# Design review: an antibody Fv against a Yersinia chaperone protein

Target, a chaperone protein from Yersinia: MDESSQLLLQYFATYPHEEGDYININGEYIVYIDTNDDKAELICPFTPVPQQYDSLLQLLSYNYGSKVIFSAADGLVLATTYIDMNDEAEQITEQFQRYLAYIVQTKEQVAYL

Starting Fv, with each chain numbered sequentially: VH: EVQLVQSGAEVKKPGASVKVSCKASGYTFTMSYMHWVRQAPGQGLEWMGRIDPSDGDTNYAQKFQGRVTMTRDTSISTAYMELSRLRSDDTAVYYCARNTIDYWGQGTLVTVSS VL: QSVLTQPPSVSEAPRQRVTISCSGSSSKRRLYAEHWYQQLPGKAPKLLIYYAIRRPAGVSDRFSGSKSGTSASLAISGLQSEDEADYYCAALNLRTSSAVFGGGTKLTVL

Predicted structure:
């Protein structure tokens, strides 16, 4: 079982989360989650915003055609996505898993920009 | 270099109003929220509210709703906080702070005494 | 309606490690990120930790943040006399940019 699947199993094992809705990725990243009947918003503060022009262009290029959008706030790159909560439970779970896998797999790549 | 330079100390009587200014430099003023935080002598930090300088949208702490007005002048990159109907327990240092409260002004002491 | 609770004071010997807690009331579906501030006597507060675990440039790696359950924690290792200060947690709402501060914790280095 890969890292993203393990994190997701841990998250749903204690759902719903009364203490706050988030996933802690190995103490390295916090994925903040806001869910209602229609959608879930996932926000992950990632790495410092790159200072070089070419690095910024590369970061922007990741957004084209992607369900995960990188933006900047407070000197950090934020990775944001929305999940449609009106889908079947299996589809919703798969979308959460895809986001977590994306975060885990790309964190090093974005960190070295 | 980000700098937030606030107006000087003020002495006011109960019932008066005070308007503190915060001039920003070293970043694009309209792209970052501006917060106001105060601290009474010997007390903790108290969030008063924030303004979006791009459109003037505000969000105030409930305690100050109806007494505080936050404004800005984008032509001079300056934010303002006005507190009305002052009381002696409004004596505090008033700070402006950018974004997620990452850069702070030097503070403005407002003393309210009869 | 969140309330941030911090211990009023903590103390520890030089070169040791201290942890300061920040806990909120139970609440579902919150987008609140915890930040930590140091306030030296007579100075404006300074950002130490943002988004619970991130350290901005220029802040010593002796300062670290963590988050579990409804609590966030600031840890300070290798305590120095210069670390004597008041420490505040704050919770900022990621959507509205509203905020609330904890009551503050006075750190004494013995």
């Amino acid at each position: 079982m890969d890292e993203s699947s393990q994190l997701l199993l841990q998250y749903f094992a204690t759902y719903p989360h009364e203490e706050g809705d988030y996933i802690n990725i190995n103490g390295e990243y916090i994925v903040y989650i806001d869910t209602n009947d229609d959608k879930a918003e996932l926000i992950c503060p990632f790495t410092p915003v790159p200072q070089q022009y070419d690095s910024l262009l590369q970061l922007l290029s990741y957004n084209y055609g992607s369900k995960v959008i990188f933006s900047a706030a407070d000197g950090l790159v934020l990775a944001t996505t929305y999940i449609d909560m009106n889908d079947e439970a299996e589809q919703i779970t798969e979308q959460f898993q895809r986001y977590l896998a994306y975060i885990v797999q790309t964190k090093e790549q974005v960190a070295y920009l | 270099e980000v700098q937030l330079v606030q107006s000087g100390a003020e002495v006011k009587k109960p019932g008066a109003s005070v308007k503190v200014s915060c001039k920003a430099s070293g970043y694009t003023f309209t792209m970052s929220y501006m917060h106001w935080v105060r601290q009474a002598p010997g007390q903790g930090l108290e969030w008063m509210g924030r303004i979006d300088p791009s459109d003037g949208d505000t969000n105030y702490a409930q305690k100050f709703q109806g007494r505080v007005t936050m404004t800005r002048d984008t032509s001079i990159s300056t934010a303002y906080m006005e507190l009305s109907r002052l009381r002696s327990d409004d004596t505090a240092v008033y700070y402006c702070a950018r974004n997620t409260i990452d850069y702070w002004g030097q503070g403005t002491l407002v003393t309210v005494s009869s | 309606q969140s309330v941030l609770t911090q211990p009023p004071s903590v103390s520890e010997a030089p070169r040791q490690r201290v942890t300061i807690s920040c806990s909120g009331s139970s609440s579902k579906r919150r987008l609140y990120a915890e930040h930590w501030y140091q306030q030296l006597p007579g100075k404006a507060p300074k950002l130490l930790i943002y988004y619970a675990i991130r350290r901005p440039a220029g802040v010593s790696d002796r300062f670290s943040g963590s988050k579990s359950g409804t609590s966030a924690s600031l840890a300070i290792s290798g305590l120095q006399s210069e670390d004597e200060a008041d420490y505040y947690c704050a919770a900022l709402n990621l959507r509205t940019s509203s905020a609330v501060f904890g009551g503050g914790t006075k750190l004494t280095v013995l």

All structures and effects on binding described here were predicted by computer, and none was measured.

## The heavy-chain loops

The first step combined heavy Met31 to Arg with heavy Thr100 to Tyr, and the predicted interaction with the target benefited. Thr100, in CDR-H3, had touched only target Asp74. Tyrosine kept a backbone hydrogen bond to that residue and extended the contact to target Gly75 and Leu76. Position 31, in CDR-H1, made no lasting contact either way, so the ring was the likelier contributor. Both substitutions were carried forward.

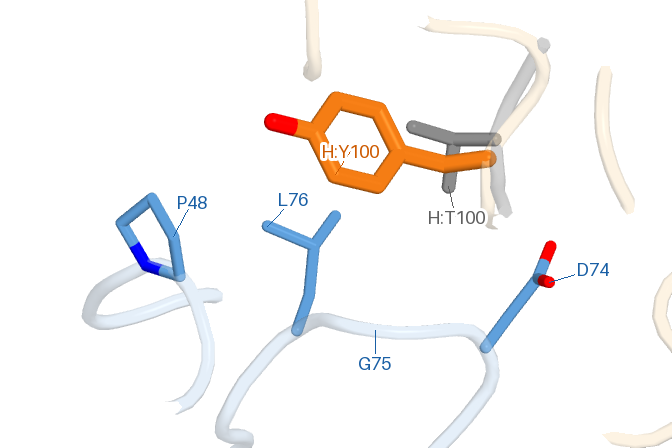
Heavy Thr100 to Tyr near target Asp74, Gly75 and Leu76, with the old side chain gray, the new one orange and target residues blue. The close-ups each come from a single predicted structure, whose polar contacts are dashed; only those that persist from model to model count as bonds in the text.

## The light chain over the target's strands

Under light Arg54 to Gln and light Leu94 to His, predicted affinity went down. In CDR-L2, glutamine gave up arginine's hydrogen bond to the backbone of target Glu28 and only grazed the surface. In CDR-L3, histidine lay against target Ala73 and Leu78, whereas leucine had met target Tyr32. The pose also shifted, so neither substitution could be singled out.

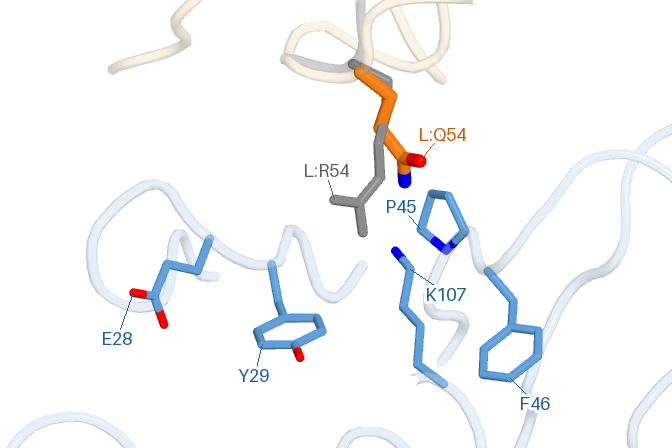
Light Arg54 to Gln near target Glu28, Pro45, Phe46 and Lys107.

Light Leu94 to Met, tried alone, was classed as affinity-reducing in the prediction. Methionine kept the contact with target Tyr32 and added Ile43, while light Tyr51 lost target Leu78. A longer, more flexible side chain may have disturbed its neighbors more than it helped.

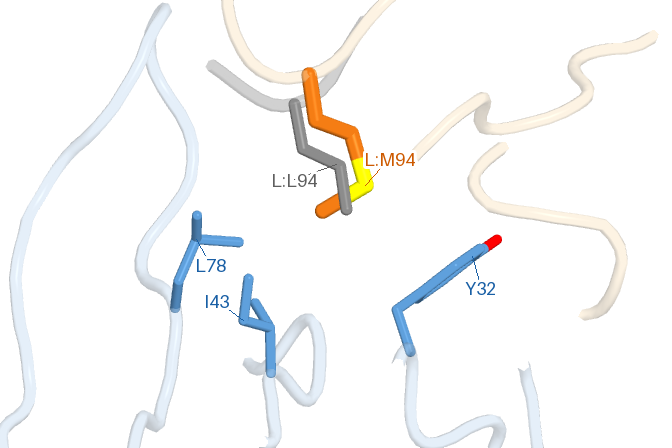
Light Leu94 to Met near target Tyr32, Ile43 and Leu78.

The light Tyr50 to Trp variant was predicted to bind worse. This framework tyrosine had rested against target Pro48 and Leu76, but tryptophan kept only Leu76. Heavy Tyr100 also lost its backbone bond to target Asp74 and its contact with Gly75, suggesting that the larger ring crowded a site shared by both chains.

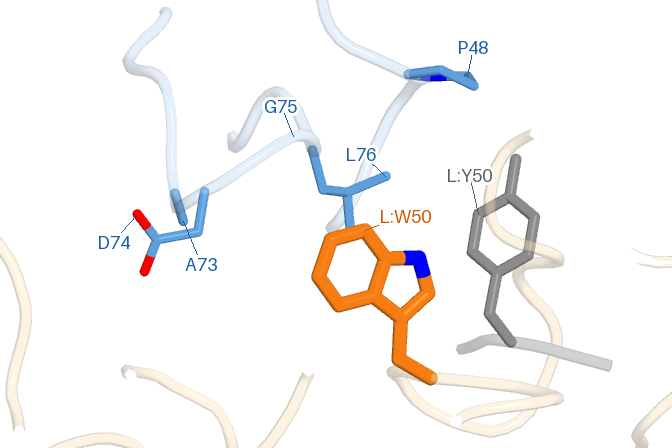
Light Tyr50 to Trp near target Pro48, Asp74, Gly75 and Leu76.

## CDR-H3 and the neighboring light-chain loops

With heavy Tyr100 to Thr and light Thr96 to Ala, the modelled interaction was weakened. Threonine still touched target Asp74 but lost the backbone bond and the reach to Gly75 and Leu76. Light position 96 stayed clear of the target, which pointed to the missing ring as the probable cause.

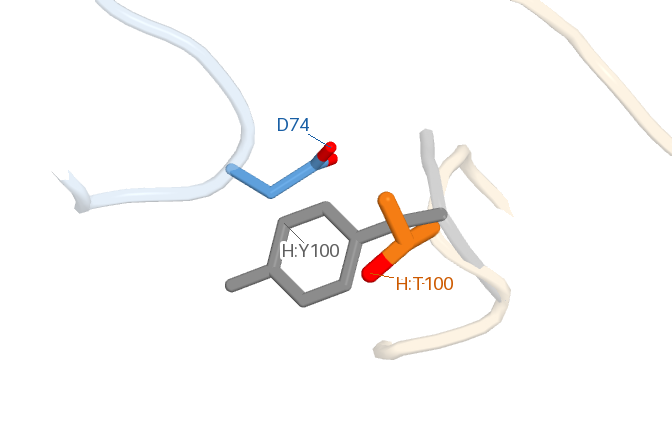
Heavy Tyr100 to Thr beside target Asp74.

Heavy Asn99 to Asp, together with light Ser97 to Glu, seemed to hurt predicted binding badly. Asn99 had touched target Gly75, and Ser97, in CDR-L3, had touched target Asp74. The variant could not be placed reliably on the target, leaving no contacts to interpret. Adding two negative charges near Asp74 may have caused repulsion.

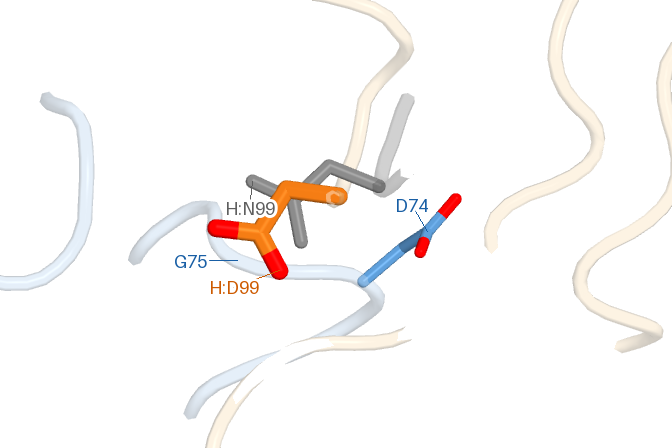
Heavy Asn99 to Asp near target Asp74 and Gly75.

When heavy Tyr100 to Thr was paired with light Arg54 to Gln, the predicted interaction suffered. Threonine only brushed target Asp74, and glutamine traded the bond to target Glu28 for contact with Leu76. The pose moved, and light Arg30 lost its salt bridge to target Asp34. The two substitutions' effects could not be separated.

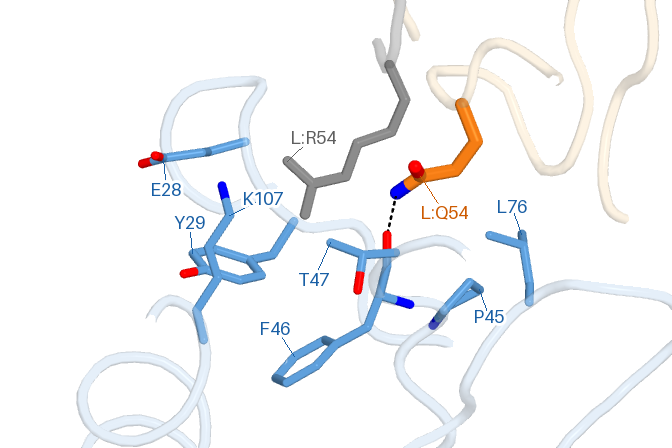
Light Arg54 to Gln near target Glu28, Phe46, Leu76 and Lys107.

## CDR-L3 and CDR-L2

Under light Leu94 to Val, computed affinity held about steady. Valine lost leucine's contact with target Tyr32 and made only glancing contact with Ala73 and Leu78. That Tyr32 contact therefore looked dispensable, since methionine had kept it and fared worse. Leucine stayed in the best design so far.

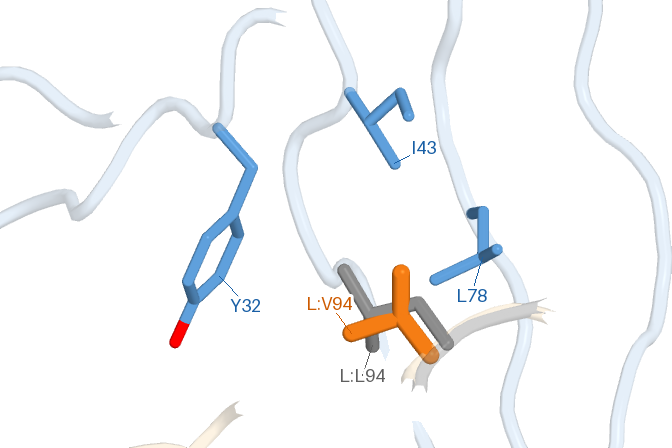
Light Leu94 to Val near target Tyr32, Ile43 and Leu78.

Light Arg54 to Asp came out as affinity-enhancing in the prediction. Arginine had bonded to the backbone of target Glu28, but it had also held a positive charge close to target Lys107. Aspartate gave up the bond and just reached the lysine, while light Leu31 gained a backbone hydrogen bond to target Asp21. Replacing a like charge with an opposite one plausibly outweighed the lost bond. Asp54 was carried forward.

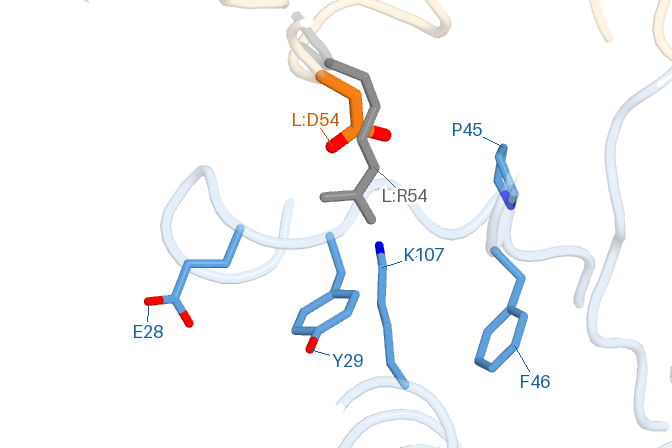
Light Arg54 to Asp near target Glu28, Phe46 and Lys107.

## Around target Asp74

The next variant, with heavy Tyr33 to Ser and light Ala33 to Thr, was predicted to bind better. In CDR-H1, serine hydrogen-bonded to target Asp74, where tyrosine had merely leaned against it. Heavy Arg50 gained a salt bridge to the same aspartate, perhaps because the smaller residue left room.

In CDR-L1, threonine only skimmed target Tyr32, as alanine had. However, light Tyr32 gained a backbone hydrogen bond to target Tyr32, and light Tyr51 bonded to the backbone of target Val77. With gains on both chains, the credit remained shared, and both substitutions were kept.

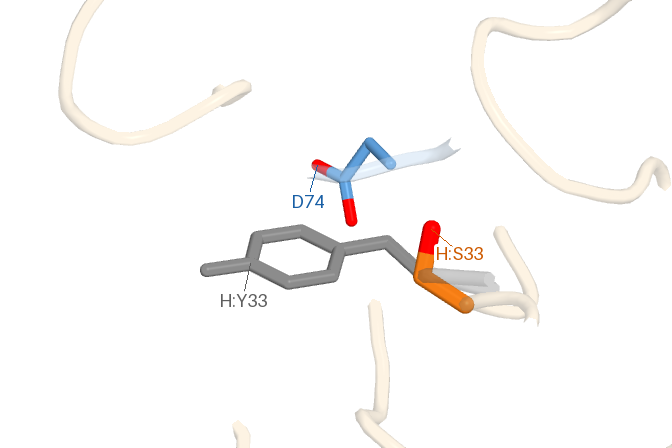
Heavy Tyr33 to Ser beside target Asp74.

In the variant with heavy Asn99 to Asp and light Arg95 to Glu, the predicted interaction was greatly weakened. Position 99 touched target Asp74 before and after. Arg95, in CDR-L3, had formed salt bridges with target Asp34 and Glu41, whereas glutamate made no stable contact. Reversing the charge that faced this acidic pair was the likely cause.

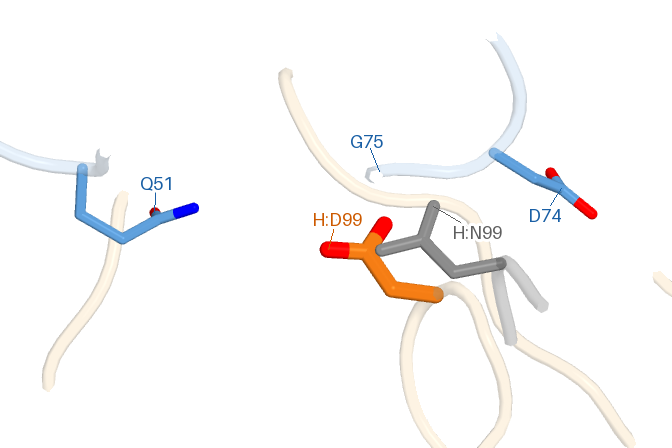
Heavy Asn99 to Asp near target Gln51, Asp74 and Gly75.

Heavy Pro53 to Leu, combined with heavy Asn99 to Asp, seemed to help predicted binding. Position 53, in CDR-H2, stayed off the target, while Asp99 added target Gly75 to its contact with Asp74. Light Thr33 gained a hydrogen bond to target Tyr32, and light Leu94 reached target Leu78.

The contacts did not explain why an acid was acceptable beside Asp74. Still, the result suggested that the earlier Asp99 variants had suffered mainly from their added light-chain glutamates. Both substitutions joined the best design so far.

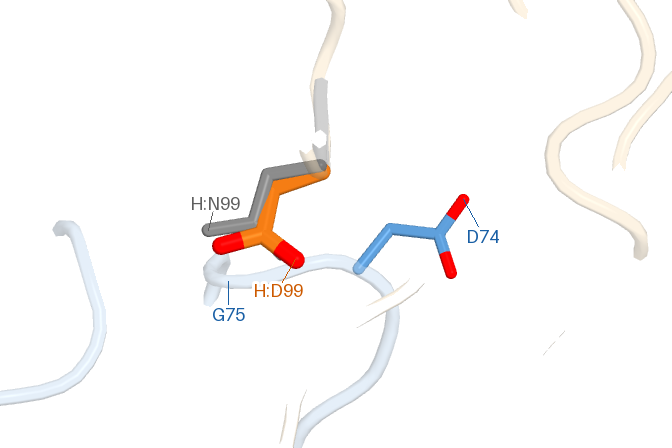
Heavy Asn99 to Asp near target Asp74 and Gly75.

## CDR-H1 and CDR-L2

With heavy Ser33 to Asn and light Asp54 to Tyr, the modelled interaction suffered. Asparagine kept the hydrogen bond to target Asp74, but heavy Arg50 lost its salt bridge there. Tyrosine bonded to the backbone of target Pro45 while removing the negative charge near Lys107. The bonds from light Tyr32 and Tyr51 also disappeared, and either substitution could have been responsible.

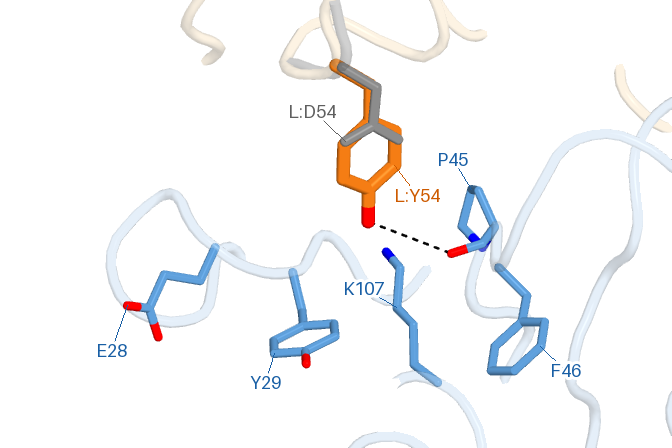
Light Asp54 to Tyr near target Pro45, Phe46 and Lys107.

Under heavy Ser33 to Asn and light Asp54 to Ala, predicted affinity fell as well. Alanine lost aspartate's faint contacts with target Phe46 and Lys107. Asparagine again bonded to target Asp74, and the heavy Arg50 salt bridge again vanished. Because Asn33 was common to both steps, neither established what losing Asp54 alone would cost.

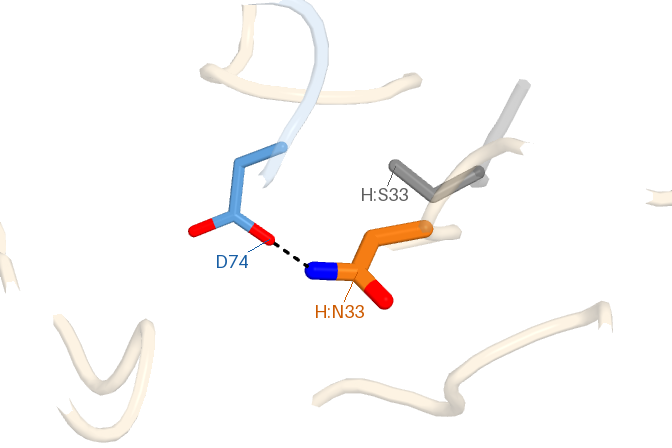
Heavy Ser33 to Asn beside target Asp74.

## The Leu76 patch and CDR-L1

The pair heavy Tyr100 to Asn and light Tyr50 to Val was predicted to reduce affinity. Asparagine kept the backbone bond to target Asp74 but lost Gly75 and Leu76, and valine reached neither Pro48 nor Leu76. Light Tyr51 also lost its hold on target Val77 and Leu78. Removing both rings probably left this nonpolar patch poorly covered.

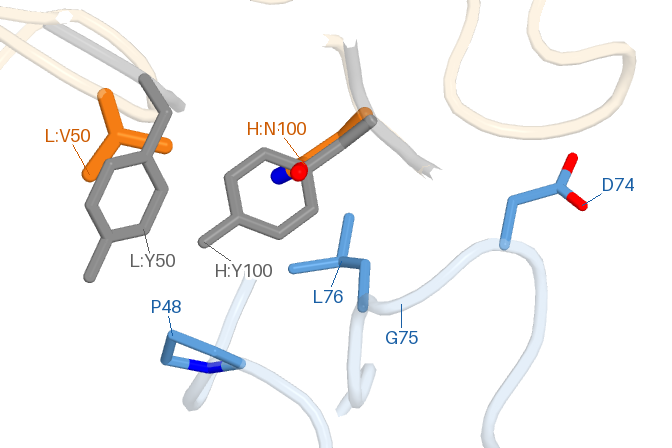
Heavy Tyr100 to Asn and light Tyr50 to Val near target Pro48, Asp74, Gly75 and Leu76.

The variant carrying light Arg30 to His and light His35 to Ile was expected to bind worse. Arg30 had formed a salt bridge with target Asp34, and His35 had lightly touched target Leu76. Neither replacement held a contact, and nearby CDR-L1 bonds to target Asp21 and Tyr32 were lost. Histidine, shorter and mostly uncharged, was probably a poor stand-in for arginine, though it was not tested alone.

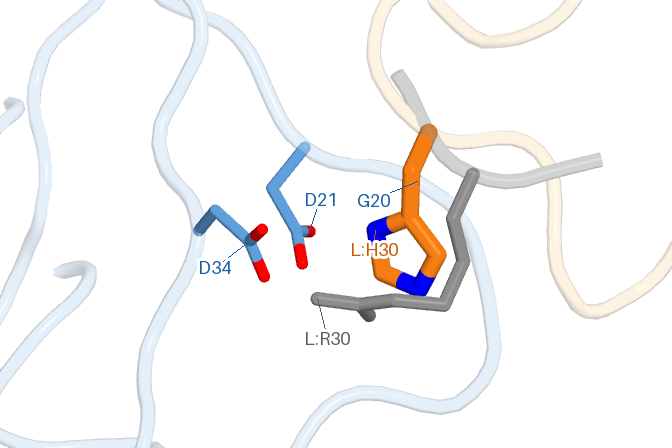
Light Arg30 to His near target Gly20, Asp21 and Asp34.

With heavy Tyr100 to Gln as the only change, the computed interaction was weakened. Glutamine still reached target Leu76 but lost Gly75 and the backbone bond to Asp74, and light Tyr50 came away from Leu76. This step isolated position 100 and agreed with the threonine and asparagine variants, suggesting that the ring's breadth and rigidity mattered.

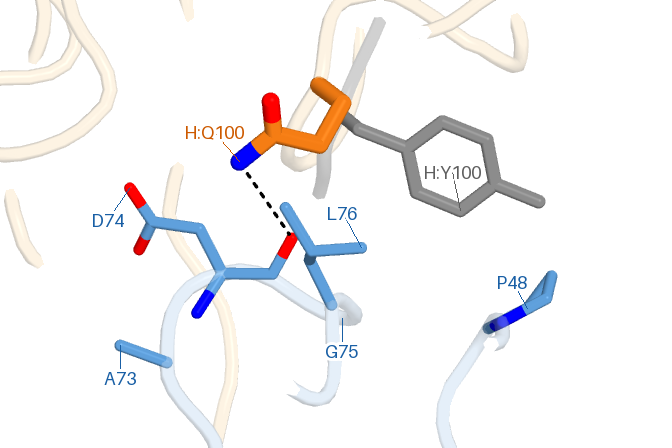
Heavy Tyr100 to Gln near target Pro48, Asp74, Gly75 and Leu76.

Heavy Ser33 to Asn, this time with light Ser27 to Lys, appeared to hurt predicted binding. Lysine touched target Glu18 but lost serine's backbone bond to it and formed no salt bridge. Asparagine bonded to target Asp74, and heavy Arg50 lost its salt bridge, as in every Asn33 variant. The larger side chain may have obstructed the arginine.

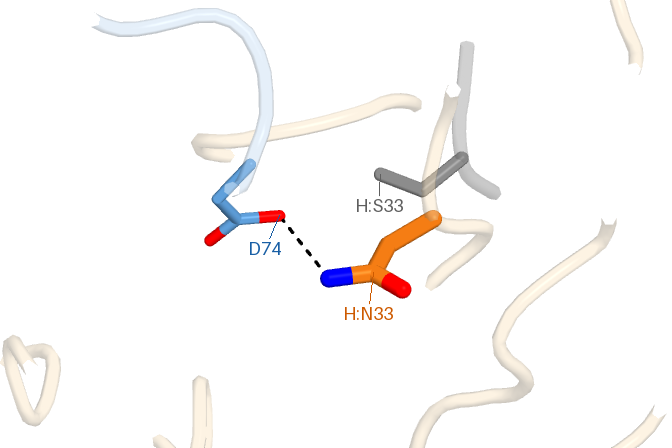
Heavy Ser33 to Asn beside target Asp74.

## The whole interface

The best design overall came from the step that added heavy Leu53 and Asp99. It also carried heavy Arg31, Ser33 and Tyr100, and light Thr33 and Asp54. It was predicted to bind far better than the starting design, and its interface was modelled with confidence.

Final sequence: VH: EVQLVQSGAEVKKPGASVKVSCKASGYTFTRSSMHWVRQAPGQGLEWMGRIDLSDGDTNYAQKFQGRVTMTRDTSISTAYMELSRLRSDDTAVYYCARDYIDYWGQGTLVTVSS VL: QSVLTQPPSVSEAPRQRVTISCSGSSSKRRLYTEHWYQQLPGKAPKLLIYYAIDRPAGVSDRFSGSKSGTSASLAISGLQSEDEADYYCAALNLRTSSAVFGGGTKLTVL

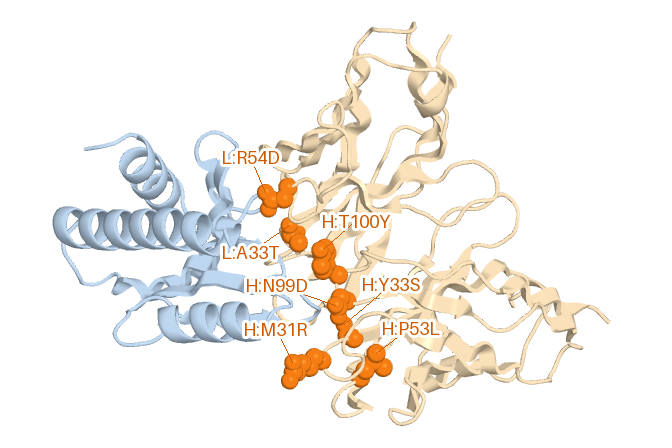
The final complex, with the target pale blue, the binder pale orange and side chains that differ from the start shown as orange spheres.

## What the predictions favored on this target

Around target Asp74, the predictions favored small hydrogen-bond donors at heavy Ser33 and light Ser97, alongside the positive charge of heavy Arg50. On the adjacent nonpolar surface, including target Pro48, Leu76 and Leu78, they favored the rings of heavy Tyr100, light Tyr50 and light Tyr51. Smaller polar residues at heavy 100 and the bulkier tryptophan at light 50 fared worse.

Elsewhere, they favored complementary charge: light Arg30 and Arg95 facing target Asp34 and Glu41, and light Asp54 near target Lys107. Light 94 suited a branched aliphatic residue, either leucine or valine. CDR-L1 and light framework residues 67 to 70 completed the interface along target Glu18 to Asn24, largely through backbone hydrogen bonds, although those framework positions were never varied.

The clearest things to avoid were glutamates at light 95 and 97, which accompanied the largest predicted losses, and asparagine at heavy 33. Each was tested only alongside another substitution, so these cautions remained inferences. Heavy Arg31, Leu53 and Asp99 and light Thr33 likewise entered in pairs, and their individual value was not established.